Nanobody mutations against a Psychrobacter Hpt domain

Target, an Hpt domain-containing protein from Psychrobacter: MSQTHDQTLTDIVIDYEQFDEMRDLLEDDFQELVSTYIIDSRHRIGLLATAVTENDNVNGFEIAHAIKGASANLGAVQMLELSSKLQEASRANTINQYESTVKQMMAAMDTLEADIQKYLGLS

Starting nanobody, numbered sequentially along the chain: QVQLQESGGGSVQAGGSLTLSCAASGYTSSFNLMGWFRQAPGKENEGVAAIILFASITTYADSVKGRFTISRDNAKDTVYLRMNSLKPEDTAIYYCASDFLVPMRRGYVDYWGQGTQVTVSS

Folding the sequences together gives this model.
Amino acid sequence: MSQTHDQTLTDIVIDYEQFDEMRDLLEDDFQELVSTYIIDSRHRIGLLATAVTENDNVNGFEIAHAIKGASANLGAVQMLELSSKLQEASRANTINQYESTVKQMMAAMDTLEADIQKYLGLS
Amino acid sequence: QVQLQESGGGSVQAGGSLTLSCAASGYTSSFNLMGWFRQAPGKENEGVAAIILFASITTYADSVKGRFTISRDNAKDTVYLRMNSLKPEDTAIYYCASDFLVPMRRGYVDYWGQGTQVTVSS
Repeated sequence: MSQTHDQTLTDIVIDYEQFDEMRDLLEDDFQELVSTYIIDSRHRIGLLATAVTENDNVNGFEIAHAIKGASANLGAVQMLELSSKLQEASRANTINQYESTVKQMMAAMDTLEADIQKYLGLS
Repeated sequence: QVQLQESGGGSVQAGGSLTLSCAASGYTSSFNLMGWFRQAPGKENEGVAAIILFASITTYADSVKGRFTISRDNAKDTVYLRMNSLKPEDTAIYYCASDFLVPMRRGYVDYWGQGTQVTVSS
């Protein structure tokens, strides 16, 4: 059961201070950063789902760490929290217990993409 | 454990060139941001150049734009800083850094190298 292990996922989707600092710094390159993050993170979530099924903690750790770093740079707070949780699970050799967390990441990516589109006025 | 090892520092006359290298070892496939910071005597540490690895986006301090180039060896976890048209004000200890929050900002930094001296004489 995942109910107590799904503890306190933040309601904050985007750290707008971090997001806007990256946007201001990168200017014309910012759209490429966002697009690449979304495409790359969705791909890596698929790889994480496989790592969970196979209890592949070595690859799970590396994939989760990559998502965590990119999420921190963009200010994607829910993604950062969920990837941190999977990274910790991988370190403990228990990633196979976190299928629900991978499903939460899929949903969090959908929410993130929608919130970014609203914030930037793209939809 | 992640280790960053800089090399390529030294002395050069103004107008000269140097290339710095930062070799990362340990846990490297997941680095998302690598870059260079520098500290001149009596001055604050400042960002010089950074590369956002997952997007291959490079950024530079205004003072080095057009003169310095950051690049990486995709087959190895090595980042380079090619420094052309060096000026005496580029004299500093240059530090490789990885996994910091914002390019060019000294905020939270997970890993630092030990630093390499660059001296530019007029």

All structures and outcomes here are computed, and none has been checked by experiment.

1. Is a binder with Thr28→Tyr in CDR1 and Phe54→Tyr in CDR2 going to bind worse than the starting design? Prediction: no, better. Thr28 has no steady partner, whereas Tyr28 rests against the target's Phe61. Tyr54 keeps the phenylalanine's contacts with the target's Leu33, Thr36, Tyr37 and Ala70. CDR3 loses backbone hydrogen bonds to the target's Gln18 and Asn73, yet this mutant becomes the incumbent, the best design so far.

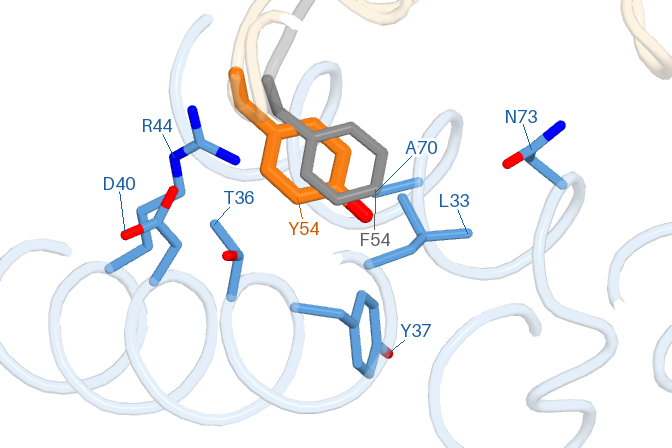
Phe54→Tyr near the target's Leu33, Thr36, Tyr37 and Ala70, with the old side chain gray, the new one orange and target residues blue. In every panel, a dashed line is a polar contact in that particular model; the text goes by what most predictions agree on, which may be fewer bonds.

2. After Tyr54→Phe, does the binder attach better than before? Prediction: no, less well. The ring touches the same target residues, and the CDR3 hydrogen bonds return, so the contacts do not explain the loss. The reversal does isolate the hydroxyl as useful, perhaps because it suits the polar surroundings near the target's Asp40 and Arg44. Tyr54 stays.

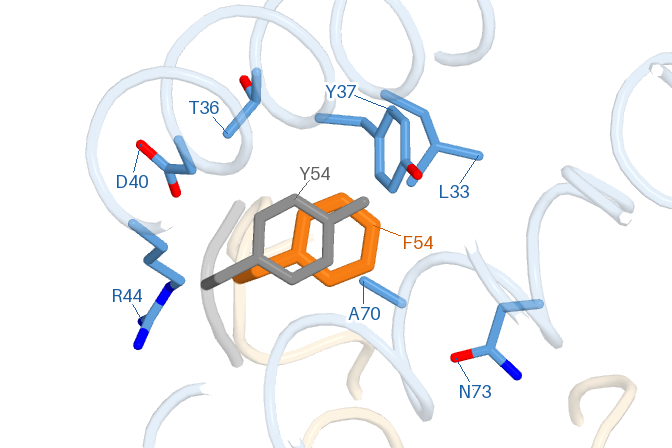
Tyr54→Phe among the target's Leu33, Thr36, Tyr37, Asp40 and Arg44.

3. A quick check on Ile52→Pro in CDR2: gain, loss or wash? Prediction: a large loss. Ile52 lies against the target's Leu26 and Leu33, and the mutant has no reliable bound arrangement. Proline has less reach and no backbone NH, so it may both abandon these leucines and distort the loop.

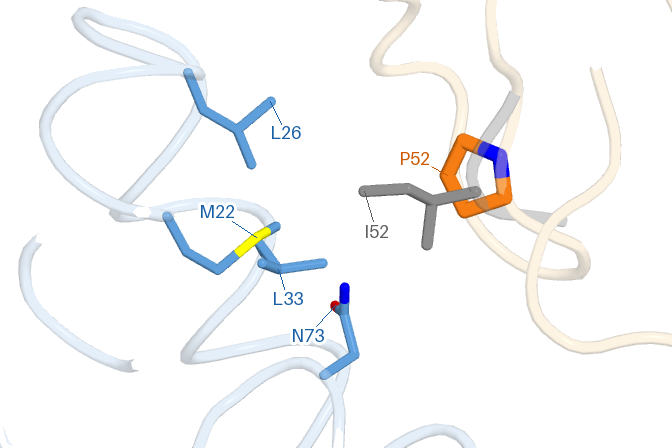
Ile52→Pro overlaid on the incumbent's pose, near the target's Leu26 and Leu33.

4. Were the binder to carry Asn32→Thr in CDR1, how would it fare? Prediction: likely better than the incumbent. Both residues sit against the target's Gly69 and Ala70, but the hydrogen bond moves from the target backbone at Ala66 to that at Ala70. Such small residues leave a helix backbone accessible, and the compact threonine probably fits it more snugly. Thr32 is carried forward.

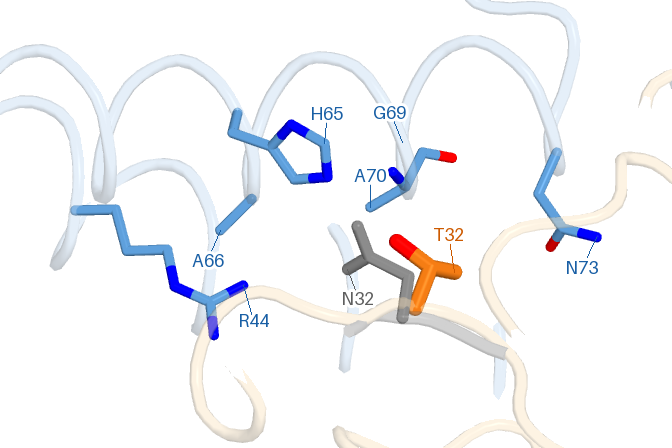
Asn32→Thr beside the target's Ala66, Gly69 and Ala70.

5. If Ser29→Phe in CDR1 went in with Phe100→Leu and Val102→Thr in CDR3, would the complex be more or less stable? Prediction: much less stable. Ser29 grazes the target's Arg44, while Phe29 finds no steady partner. Leu100 gains a backbone hydrogen bond to the target's Asn73, and Thr102 adds a hydrogen bond to its Gln18. However, Thr32 loses its bond to the target's Ala70, and Tyr54 leaves the target's Asp40. These losses may outweigh the gains, but no single mutation can be blamed.

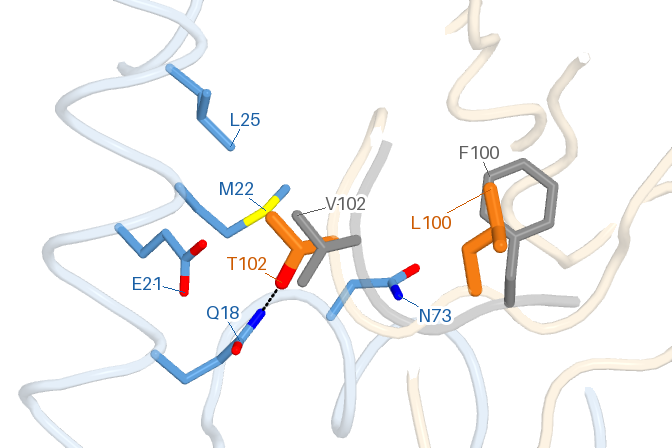
Val102→Thr and Phe100→Leu near the target's Gln18, Glu21 and Asn73.

6. Is Ser29→Phe alone going to weaken binding? Prediction: yes. The ring now meets the target's Phe61 and His65, and some new contacts form elsewhere. But Thr32 again loses its hydrogen bond, while Tyr27 and Tyr54 lose the target's Glu62 and Thr36, respectively. The added bulk seems to shift the binder off a better fit, so Ser29 stays.

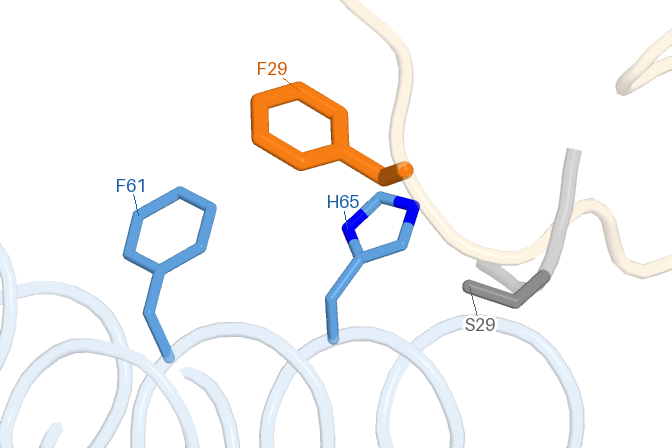
Ser29→Phe by the target's Phe61 and His65, with the old binder overlaid on the new pose.

7. Would you say the binder attaches better after Tyr54→Asp? Prediction: no, far less well. Tyr54 spans the target's Thr36, Tyr37, Asp40 and Ala70; with aspartate, no convincing complex emerges. Losing the broad ring and placing a negative charge near Asp40 could both contribute.

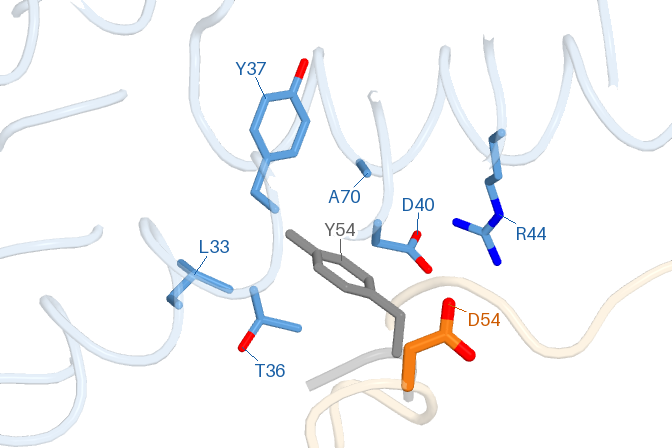
Tyr54→Asp overlaid on the incumbent's pose, near the target's Thr36, Tyr37, Asp40 and Ala70.

8. Gain, loss or wash for the binder's Leu33→Val in CDR1, with Leu101→Ile and Gly107→Asn in CDR3? Prediction: a wash. Either residue at position 33 only brushes the target's Asn73, and position 107 has no steady contact. Ile101 keeps the target's Ala72 but gives up Leu101's contact with Gln18 and backbone bond to Asn73. Thr32 and Phe100 gain hydrogen bonds while Val102 and Pro103 lose packing, so the changes may cancel. The incumbent stands.

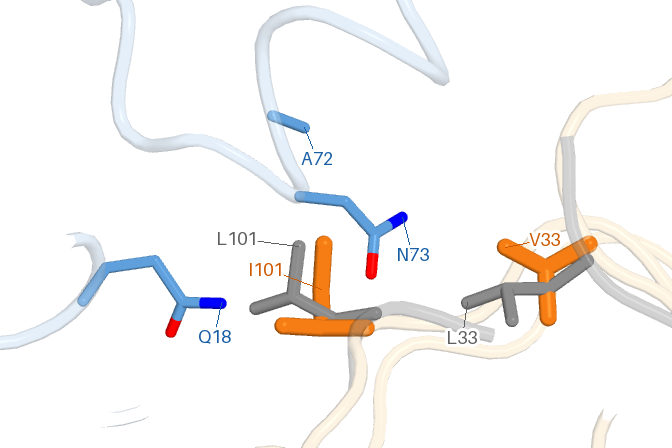
The binder's Leu101→Ile and Leu33→Val near the target's Gln18, Ala72 and Asn73.

9. How would a binder with Leu101→Ile, Val102→Thr and Gly107→Asn compare with the incumbent? Prediction: likely better. Ile101 retains both the target's Ala72 and the backbone bond to its Asn73, while Asn107 makes no steady contact. Threonine resembles valine in shape but offers a hydroxyl, so Thr102 still rests on the target's Glu21 and also hydrogen-bonds to its Gln18. That is a plausible source of the gain, though it is not isolated, and Thr102 also appears in the much poorer mutant 5. All three mutations are kept.

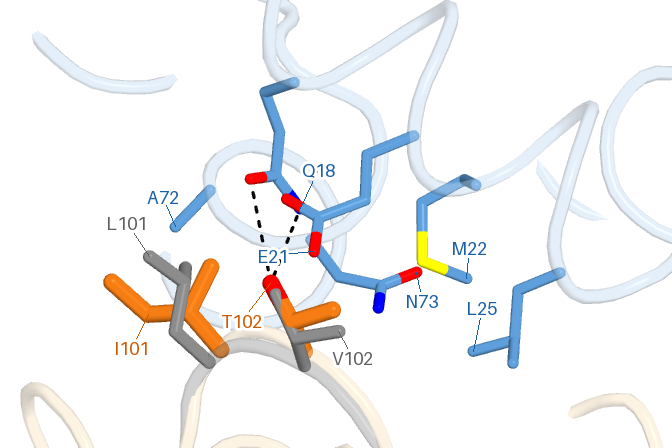
Leu101→Ile and Val102→Thr beside the target's Gln18, Glu21, Ala72 and Asn73.

10. With the binder's Leu33→Ile and Ala55→Leu, is the complex more or less stable? Prediction: much less stable. The binder cannot be placed with confidence. Its Leu33 is marginal to the interface, whereas Ala55 in CDR2 sits against the target's Thr36, where leucine may not fit. A change in the nanobody's own packing at position 33 is also possible.

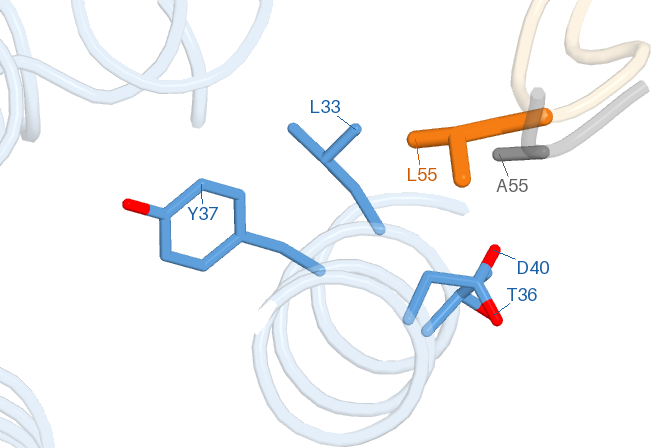
Ala55→Leu near the target's Thr36 and Tyr37.

11. Will Thr32→Ile, Tyr54→Lys and Ile57→Leu together make binding worse? Prediction: yes, far worse. No dependable docking remains. Isoleucine lacks the hydroxyl for bonding to the target's Ala70 backbone, and lysine lacks the flat ring of Tyr54. Leucine reshapes a CDR2 side chain that lies across the target's Leu26, Asp29, Glu32 and Leu33. Any of these could be responsible.

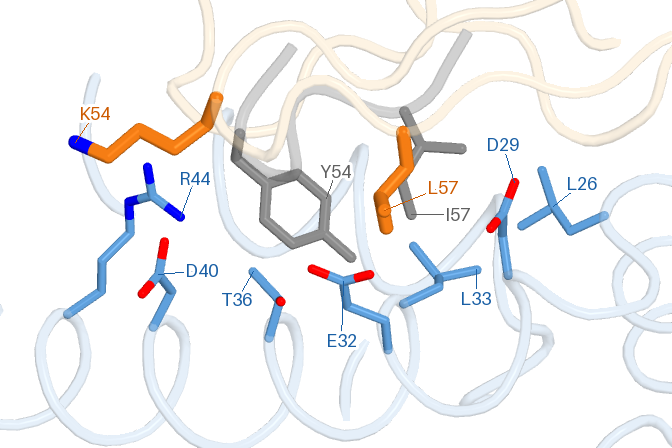
Tyr54→Lys and Ile57→Leu near the target's Leu26, Leu33, Thr36 and Asp40.

12. Does the binder attach better after Tyr27→Leu, Tyr54→Arg and Ile101→Leu? Prediction: no, far less well. Its placement is again uncertain. Earlier incumbents tolerate Leu101, so suspicion falls on the lost rings: Tyr27 in CDR1, against the target's Phe61 and Glu62, and Tyr54. Arginine could in principle pair with the target's Asp40, but that possibility does not rescue this combination.

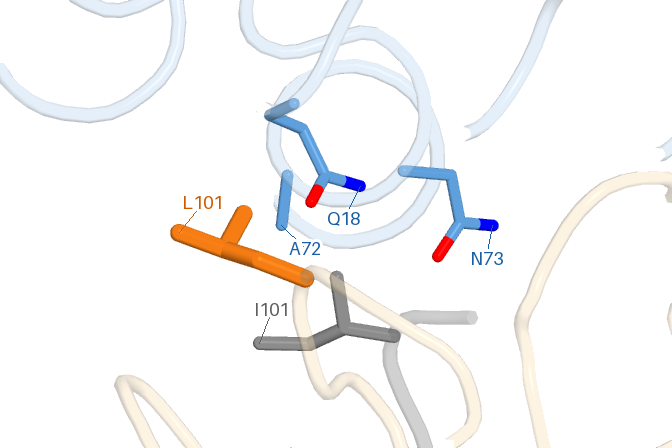
Ile101→Leu near the target's Gln18, Ala72 and Asn73.

13. What about Ser30→Leu in CDR1, with Asp99→Lys and Pro103→Leu in CDR3: gain, loss or wash? Prediction: a large loss. The mutant yields no trustworthy complex. In the incumbent, Ser30 nestles against the target's Glu62, His65 and Ala66, Asp99 hydrogen-bonds to that His65, and Pro103 lies on the target's Met22 and Leu25. Crowding, charge reversal and a looser loop are all plausible causes.

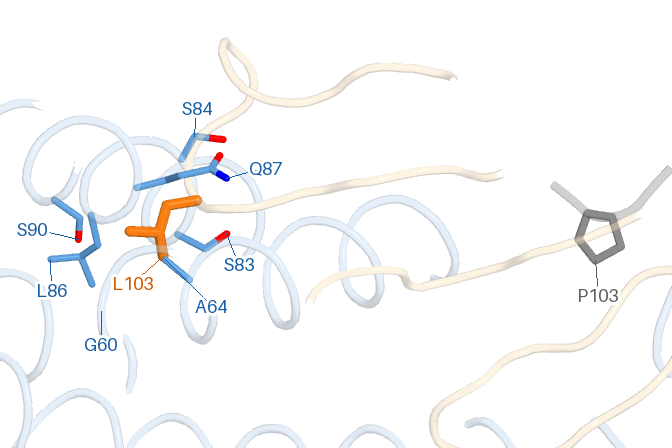
Pro103→Leu overlaid on the incumbent's pose, with the target's Gly60, Ala64, Ser83, Leu86 and Gln87 among the residues drawn.

14. Were the binder to carry Met104→Phe in CDR3, how would it fare? Prediction: likely on par with the incumbent. Methionine has no steady partner, while phenylalanine reaches the target's Leu25. This contact may be too peripheral to matter, and Met104 stays.

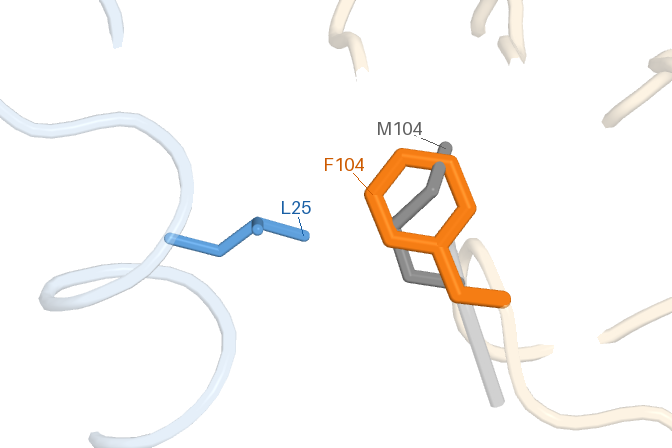
Met104→Phe beside the target's Leu25.

15. If Pro103→Ile went in, would the complex be more or less stable? Prediction: less stable. Isoleucine touches the target's Glu21 instead of its Met22 and Leu25. Next door, Ile101 loses the target's Ala72, and Thr102 loses its contacts with Gln18 and Glu21. Proline's rigid ring probably holds this stretch of CDR3 in shape, so it is retained.

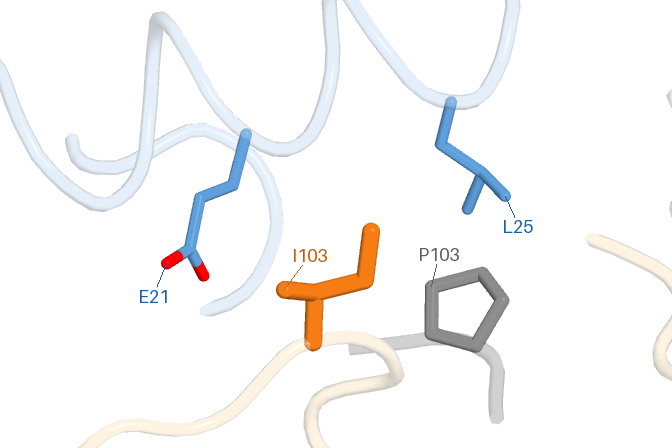
Pro103→Ile near the target's Glu21 and Leu25, with the old binder overlaid on the new pose.

The best design overall is mutant 9, which carries Thr28→Tyr, Asn32→Thr, Phe54→Tyr, Leu101→Ile, Val102→Thr and Gly107→Asn. It is predicted to bind far better than the start, with a confidently modelled interface.

Its sequence: QVQLQESGGGSVQAGGSLTLSCAASGYYSSFTLMGWFRQAPGKENEGVAAIILYASITTYADSVKGRFTISRDNAKDTVYLRMNSLKPEDTAIYYCASDFITPMRRNYVDYWGQGTQVTVSS

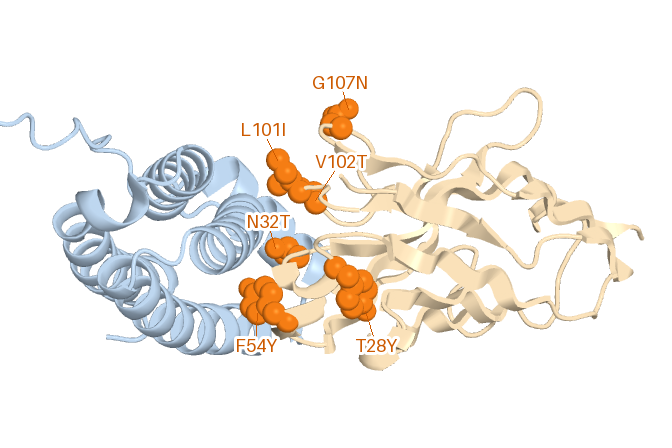
The final complex, with the target pale blue, the binder pale orange and side chains that differ from the start as orange spheres.

So what does this helical target want? In CDR2, the predictions favor an aromatic ring at 54, tyrosine above phenylalanine, against the target's Thr36, Tyr37, Asp40 and Ala70. The best design flanks it with a small Ala55 and with isoleucines at 52 and 57 on the target's leucine patch. In CDR1, they favor serine at 29 and the compact, hydrogen-bonding Thr32, with Tyr27 and Ser30 retained against the target helix bearing Phe61 and His65.

In CDR3, the favored design pairs Asp99 with the target's His65, aliphatic Ile101 with Ala72 and Asn73, polar Thr102 with Gln18, and rigid Pro103 with Met22 and Leu25. Its Arg105 forms a salt bridge with the target's Glu21, though that position is never varied.

The predictions argue against proline at 52, phenylalanine at 29, replacing Pro103 and trading the ring at 54 for a charge. Extra bulk at 30 or 55 is suspect too, although it is tried only alongside other mutations.